Researcher: The target is a site-specific integrase from Halobacteria, with this sequence: MSLEPIDAESALELYLADKENELSEASLKGHKYRLGHFVRWCDEQEIENLNTLTGRQLHRYRLWRREDGDLNKVSEKTQMDTLRVFIRWLESIDGVEQDLSQKVLSPSITPDETSET

The starting design is a 70-residue minibinder: PPPGMTPAQARRLEELIAEIRNAHRAGDKRRQAFYERILKEHLQEALRKLGVSKDNIKEYYYMYLEEALQ

In silico complex, binder last:
């Protein structure tokens, strides 16, 4: 399957426009905030074309983002779940290889872990 | 409510969520924006002193905003 070149910033803009009628205003703001970190990371890693994005790079992003934001597990899960949705959307427009979203992993949350300080 | 909030802080949080919801349902965008700002400030004030990171505070903000505007 041929992939269509696209950079992270352009992809995010298209994603938000596509989701405008599916997500509430609050959800769109949250997705923009969370995915903005991914766009920033792509810039720092000099990833200019998402076609080459790999599961290994997405795992590196997870670790980087956790340290970058000093994220607790709830925040990390929410941000990685949002990233998975974005990557799946990218699959639908041939921006990344198929099934890449299955390689976006999130930490597991138990009720006790939501009580962090 | 986020871990570590006092009962008073949690009650104020619930009041702010209700004010945002009421403003949204009334179409009162000025009042909605006002209380959204107050919600963000309340979370920052309550949680920063507990050592909660800026990014975690922002995640709480979007979570409660989403709850209010359902």
């Amino acid at each position: 399957m041929s992939l269509e070149p696209i950079d992270a910033e352009s992809a995010l803009e298209l994603y938000l426009a596509d989701k405008e009628n599916e997500l509430s205003e609050a959800s769109l703001k949250g997705h923009k905030y969370r995915l903005g970190h991914f766009v920033r990371w792509c810039d720092e890693q000099e990833i200019e074309n998402l076609n080459t994005l790999t599961g290994r790079q997405l795992h590196r992003y997870r670790l980087w983002r956790r340290e970058d934001g000093d994220l607790n597990k709830v925040s990390e899960k929410t941000q990685m779940d949002t990233l998975r949705v974005f990557i799946r959307w990218l699959e639908s427009i041939d921006g990344v290889e198929q099934d890449l979203s299955q390689k976006v992993l999130s930490p597991s949350i138990t009720p006790d872990e939501t009580s962090e300080t | 409510p986020p871990p570590g909030m006092t009962p008073a802080q949690a009650r104020r949080l619930e009041e702010l969520i209700a004010e945002i919801r009421n403003a949204h349902r009334a179409g009162d965008k000025r009042r909605q924006a006002f209380y959204e700002r107050i919600l963000k400030e309340h979370l920052q004030e309550a949680l920063r002193k507990l050592g909660v990171s800026k990014d975690n505070i922002k995640e709480y903000y979007y979570m409660y905003l989403e709850e209010a505007l359902q």

How does it sit on the target?

Modeller: All structures and outcomes here are computed predictions, with no binding measured. The binder mainly uses its third helix and the preceding loop. Its Ser53, Asp55 and Asn56 meet the target loop from Asp70 to Asn72 and neighboring residues. Further along, its Lys58, Glu59, Tyr62, Glu66 and Leu69 lie against target helices.

Researcher: With that design as the current lead, what does E45Q in the second helix do?

Modeller: It is predicted to be harmless, with no real gain. Neither side chain holds a contact with the target, so the charge seems unimportant. Binder Asp55 gains a hydrogen bond to target Tyr33, but the lead stays.

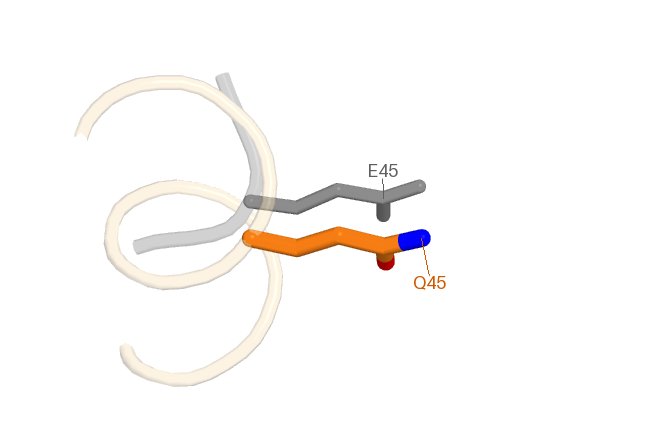
E45Q is shown with the old side chain gray and the new one orange; target residues, otherwise blue, are too distant to appear. The close-ups each come from a single predicted structure, whose polar contacts are dashed; only those that persist from model to model count as bonds in the text.

Researcher: And H24Y, in the first helix?

Modeller: That candidate is about level by the score and is not kept. Neither histidine nor the larger tyrosine settles against the target.

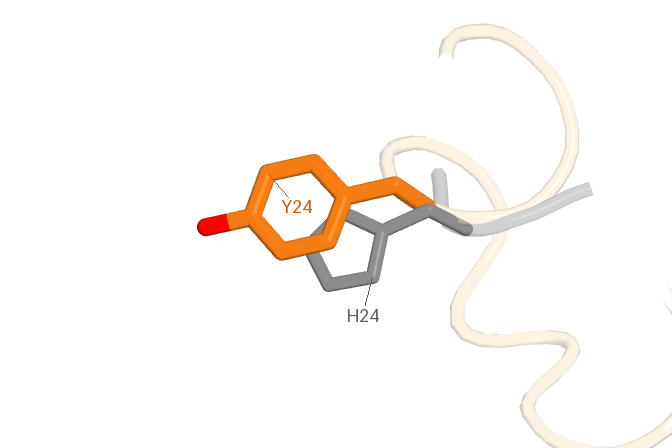
H24Y is shown with no target residue near enough to draw.

Researcher: What about S53E, in the binder's loop?

Modeller: The swap is computed to be strongly unfavorable. Serine hydrogen-bonds to the backbone of target Gly69 and Asp70. Glutamate still rests against Asp70, but loses those bonds and brings a negative charge beside another, which probably adds to the cost.

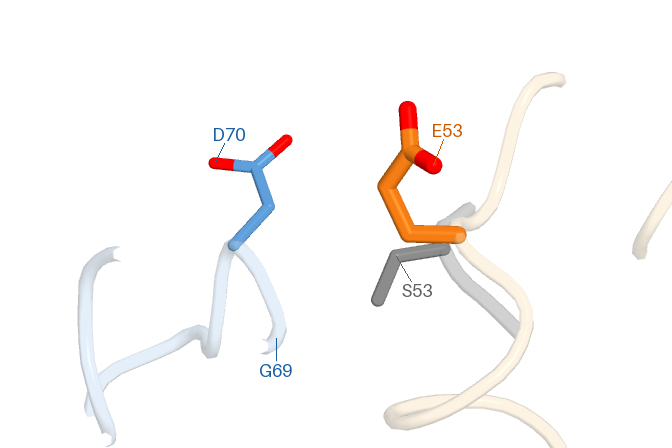
S53E appears beside target Gly69 and Asp70.

Researcher: How does D55M, early in the third helix, fare?

Modeller: It is far inferior by the score. Aspartate forms a salt bridge with target Arg65 and lies against Gly69 and Leu71. With methionine, the binder cannot be placed reliably. Losing the charge pair is a plausible cause, even though the aspartate also sits near the target's negative Asp68.

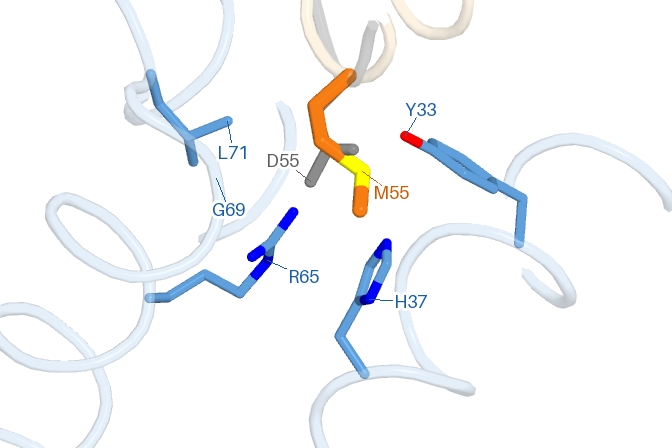
D55M is drawn with target Tyr33, His37, Arg65, Gly69 and Leu71.

Researcher: What happens with Y62W, midway along that helix?

Modeller: This is computed to be neutral, so tyrosine stays. Both rings cover target Lys29, Gly30 and Tyr33, suggesting that either aromatic face serves. Elsewhere, binder Met63 picks up target Val74, while binder Asp55 loses touch with target Leu71.

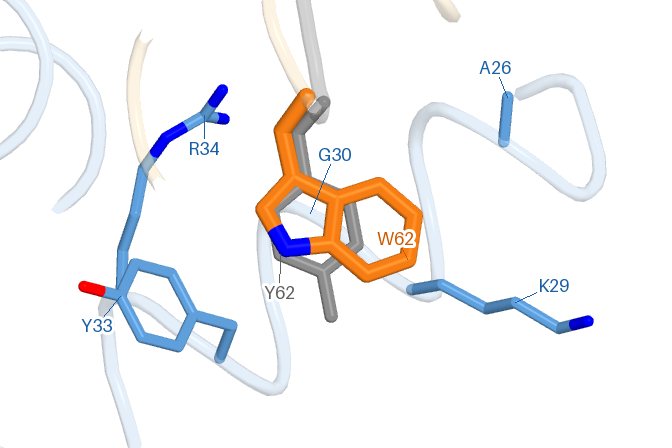
Y62W is shown with target Ala26, Lys29, Gly30, Tyr33 and Arg34.

Researcher: And N56F, near the start of the same helix?

Modeller: It is predicted to be very harmful. Asparagine hydrogen-bonds to the backbone of target Asp70 and Asn72, and to Ser75, while nestling against Leu71. A phenyl ring cannot make those bonds, which may be why no dependable binding arrangement emerges.

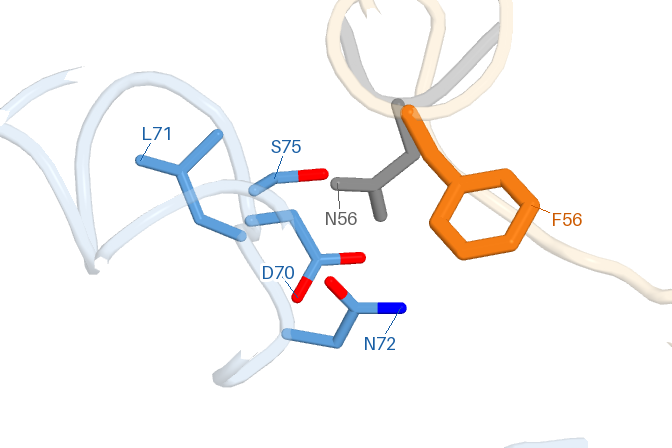
N56F appears with target Asp70, Leu71, Asn72 and Ser75.

Researcher: Back in the loop, what does S53Y do?

Modeller: By the score, it is far inferior. Tyrosine has a hydroxyl, as serine does, yet keeps no lasting target contact. Its ring presumably holds that hydroxyl too far out to meet the backbone of target Gly69 and Asp70.

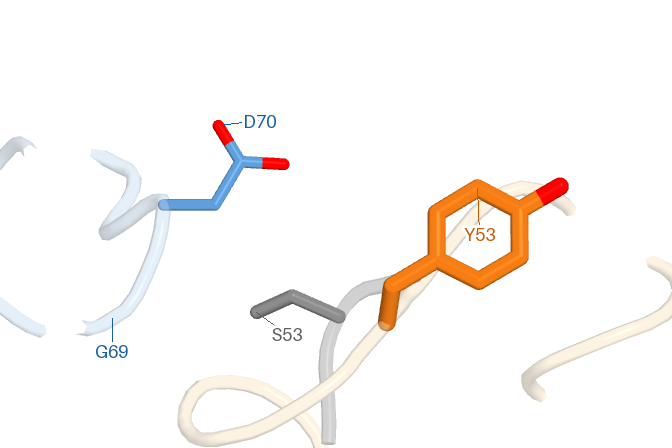
S53Y is drawn beside target Gly69 and Asp70.

Researcher: What about P3E, near the binder's amino terminus?

Modeller: The swap is predicted to be harmless but no improvement, and is not kept. Proline only grazes target Glu116, and glutamate finds no stable partner. Binder Met63 again gains target Val74 and binder Asp55 loses target Leu71, to no evident effect.

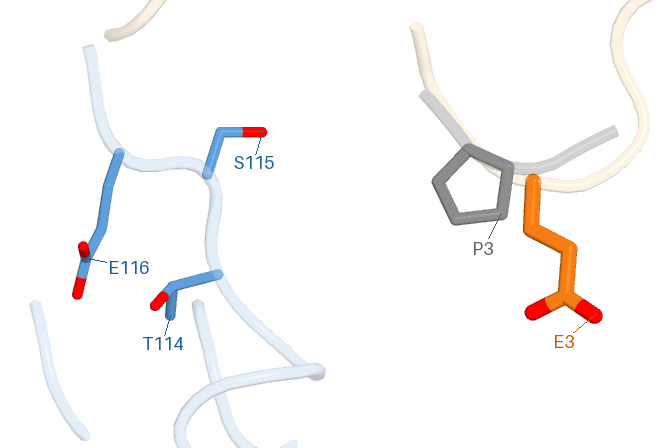
P3E is shown near target Thr114, Ser115 and Glu116.

Researcher: How does N56I compare with the current lead?

Modeller: It is computed to be highly unfavorable, and the binder's placement becomes uncertain. Isoleucine is close to asparagine in size but branched and nonpolar. Filling the space apparently cannot replace the amide's hydrogen bonds to the target loop.

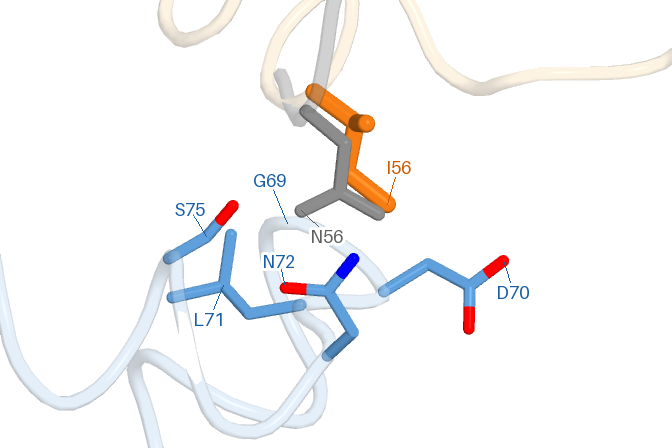
N56I appears with target Gly69 through Asn72, and Ser75.

Researcher: What if D55A and L65K come together in the third helix?

Modeller: The pair is predicted to be very harmful, leaving no trustworthy pose. Alanine cannot form the salt bridge to target Arg65, while lysine replaces a leucine that only brushes target Ala26 and Lys29. D55M makes position 55 the likelier culprit, but this candidate does not separate the swaps.

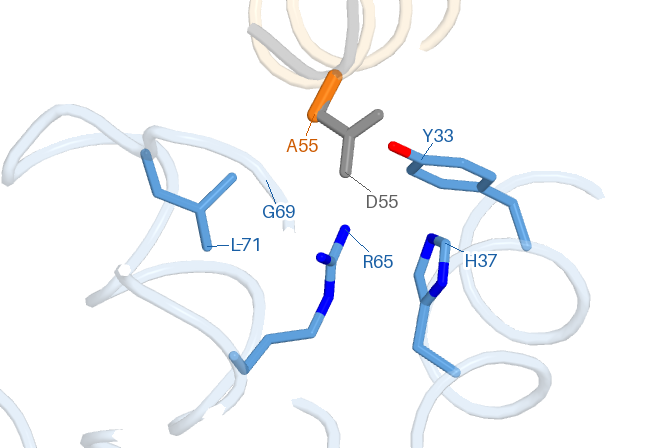
D55A, with the variant laid onto the earlier design's pose, is shown with target Tyr33, His37, Arg65, Gly69 and Leu71.

Researcher: And N56D with E59I, in that helix too?

Modeller: This candidate is far inferior by the score. Aspartate keeps hydrogen bonds to target Asn72 and Ser75 but loses the one to Asp70's backbone, perhaps because it lacks asparagine's donor group. Isoleucine still touches target Ser75 and Thr78, but gives up glutamate's salt bridge to Arg34 and hydrogen bond to Gln79. Either swap could be responsible.

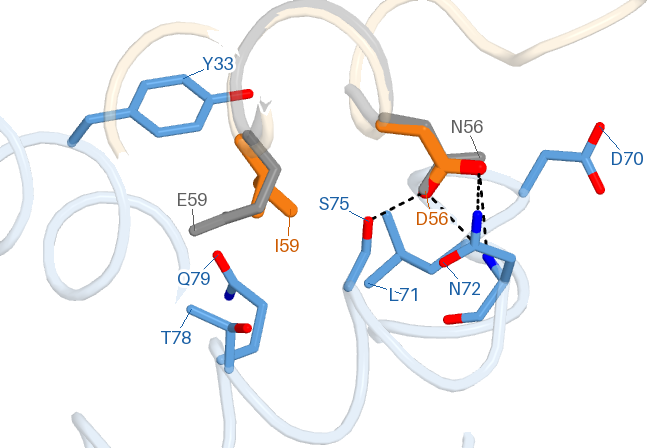
N56D and E59I are drawn with target residues including Asp70, Asn72, Ser75, Thr78 and Gln79.

Researcher: What does N56Q do, keeping the amide on a longer chain?

Modeller: It is computed to be strongly unfavorable. Glutamine still bonds to target Ser75 and the Asn72 backbone, but loses the Asp70 backbone bond and the close fit against Leu71 and Asn72. Binder Asp55 also parts from target Leu71. The site seems to need asparagine's length as well as its chemistry.

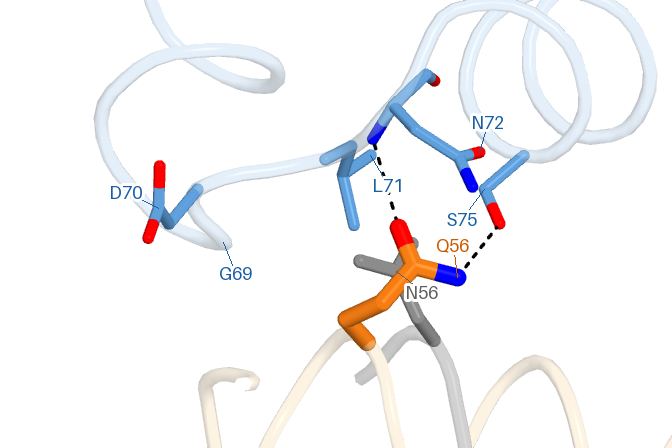
N56Q is shown with target Gly69 through Asn72, and Ser75.

Researcher: And E59Q by itself?

Modeller: That is predicted to be harmful, though less severely. Glutamine has nearly glutamate's shape and stays against target Ser75 and Thr78, but the Arg34 salt bridge and Gln79 hydrogen bond disappear. This points to a role for the negative charge.

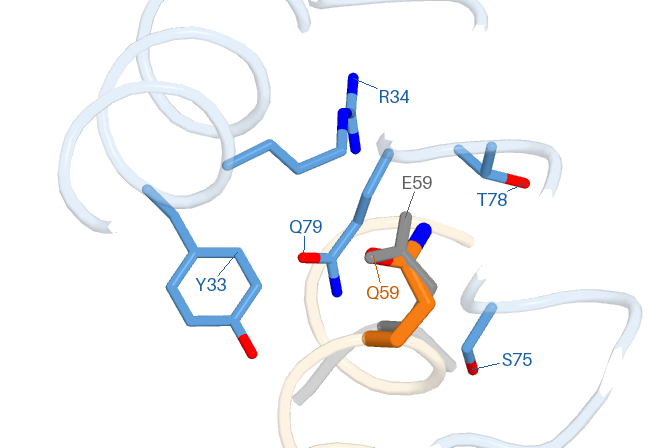
E59Q appears with target Tyr33, Arg34, Ser75, Thr78 and Gln79.

Researcher: What about Y60L, next door?

Modeller: It is computed to be favorable, and this candidate becomes the current lead. Neither tyrosine nor the smaller leucine engages the target steadily, so the contacts do not explain the gain.

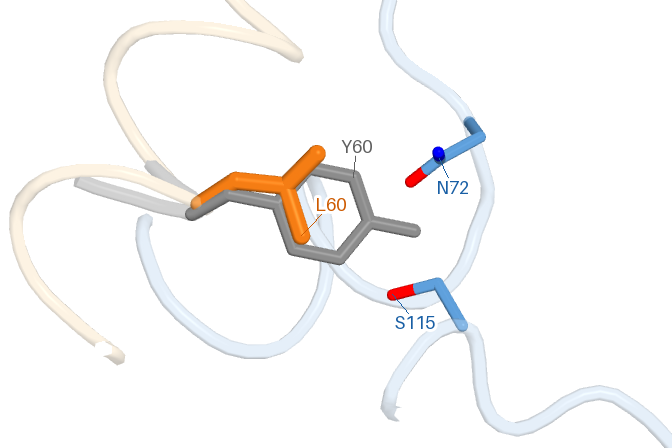
Y60L is drawn with target Asn72 and Ser115.

Researcher: On that lead, how do E59W and M63K fare?

Modeller: Together they are far inferior by the score. Tryptophan lies against target Val74, Ser75 and Thr78 and hydrogen-bonds to Thr78, but the links to Arg34 and Gln79 are gone. Binder position 63 has no persistent contact before or after. The lost charge pair may matter again, though the lysine cannot be cleared.

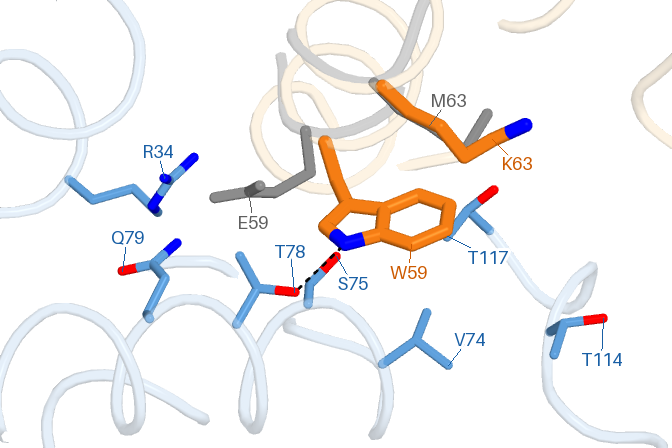
E59W and M63K are shown with target residues including Arg34, Val74, Ser75, Thr78 and Gln79.

Researcher: What about E36R, in the second helix, with E59Y?

Modeller: The combination is predicted to be very harmful, and the binder finds no convincing position. In the lead, binder Glu36 pairs with target Lys29, despite lying near target Glu25, and binder Glu59 pairs with target Arg34. Neither replacement can keep its salt bridge, and their shares of the damage are unknown.

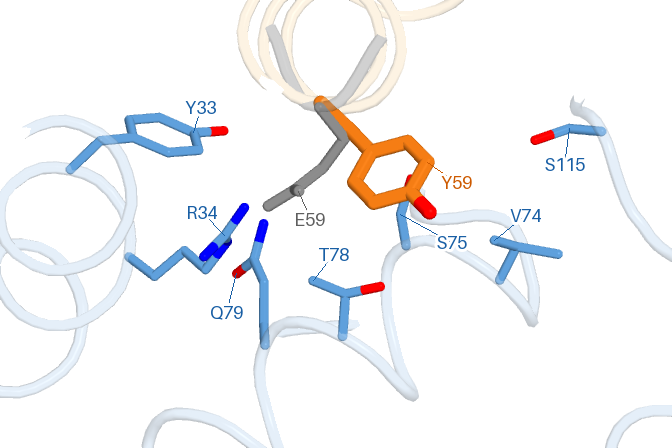
E59Y, with the variant laid onto the earlier design's pose, appears with target residues including Arg34, Ser75, Thr78 and Gln79.

Researcher: And H24Y with L69Q, near the end of the third helix?

Modeller: This candidate is superior by the score, so both swaps join Y60L in the current lead. Leucine simply rests on target Ala26. Glutamine keeps that contact and adds hydrogen bonds to target Glu25 and the backbone of Glu25 and Ala26, while binder Tyr24 just skims Glu25.

Nearby, binder Glu66 trades its hydrogen bond to target Ser27 for a salt bridge with Arg34. Binder Glu36 is no longer close to target Glu25, and binder Leu65 leaves target Ala26. Since H24Y alone is neutral on the starting design, glutamine's bonds are the likelier explanation, but L69Q is not assessed alone.

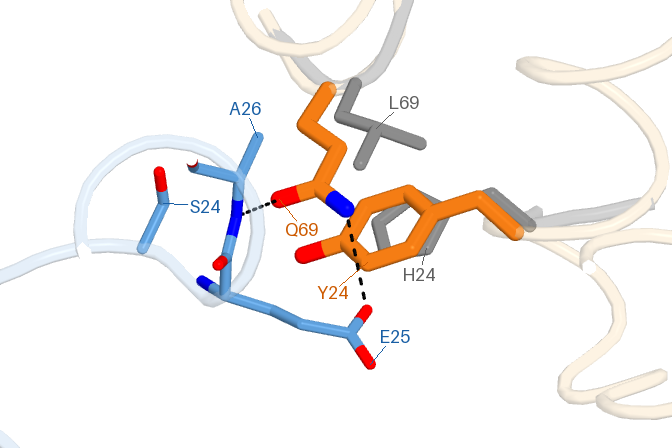
L69Q and H24Y are drawn with target Ser24, Glu25 and Ala26.

Researcher: What does K58A, in the third helix, do?

Modeller: It is predicted to be helpful and is carried forward. Alanine lies against target Tyr33 as lysine does, while binder Glu66 loses its salt bridge to target Arg34. A methyl group may suffice here, and alanine favors helices and removes a positive charge, but the contacts do not establish the reason.

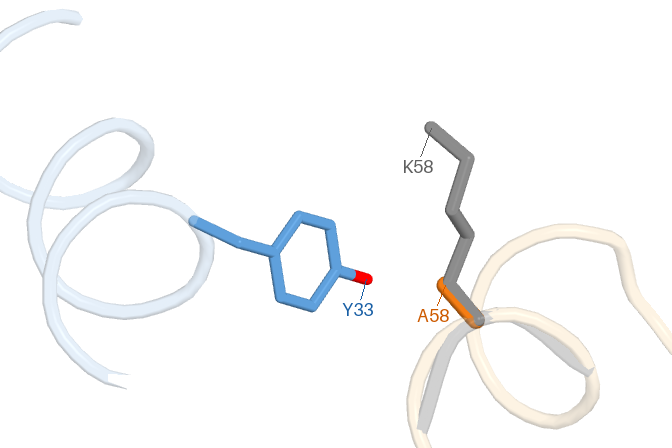
K58A is shown beside target Tyr33.

Researcher: Which design comes out best overall?

Modeller: The one carrying H24Y, K58A, Y60L and L69Q. It is far superior to the start by the score, and its interface is predicted with confidence. Its sequence is: PPPGMTPAQARRLEELIAEIRNAYRAGDKRRQAFYERILKEHLQEALRKLGVSKDNIAELYYMYLEEAQQ

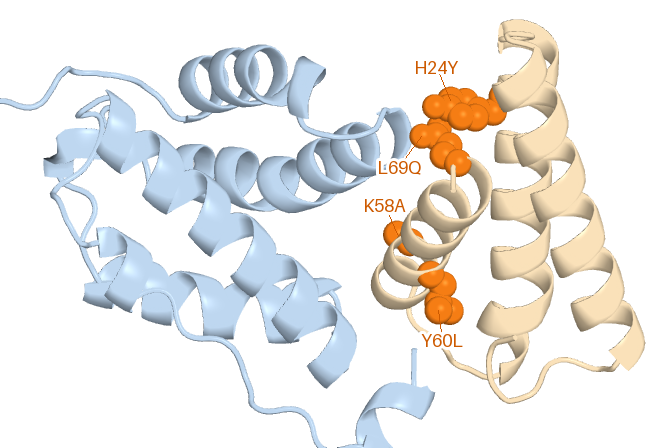
The whole final complex has the target in pale blue and the binder in pale orange, with side chains that differ from the start as orange spheres.

Researcher: So what does this target want from a binder?

Modeller: The predictions favor short polar side chains against the backbone of target Gly69 to Asn72, namely serine at binder position 53 and asparagine at 56. They also favor acids facing the target's arginines, with binder Asp55 at Arg65 and binder Glu59 at Arg34. Against target Tyr33, they favor a small alanine at 58 and accept tyrosine or tryptophan at 62.

At the other end, the preferred design offers polar partners: binder Gln69 and Gln32 hydrogen-bond to target Glu25, and binder Glu36 pairs with target Lys29. Leucine is preferred to tyrosine at binder position 60, for unclear reasons.

The predictions argue against large or acidic residues at 53, against removing the negative charge at 55 or 59, and against hydrophobic residues at 56, where even a slightly longer amide is computed to be strongly unfavorable.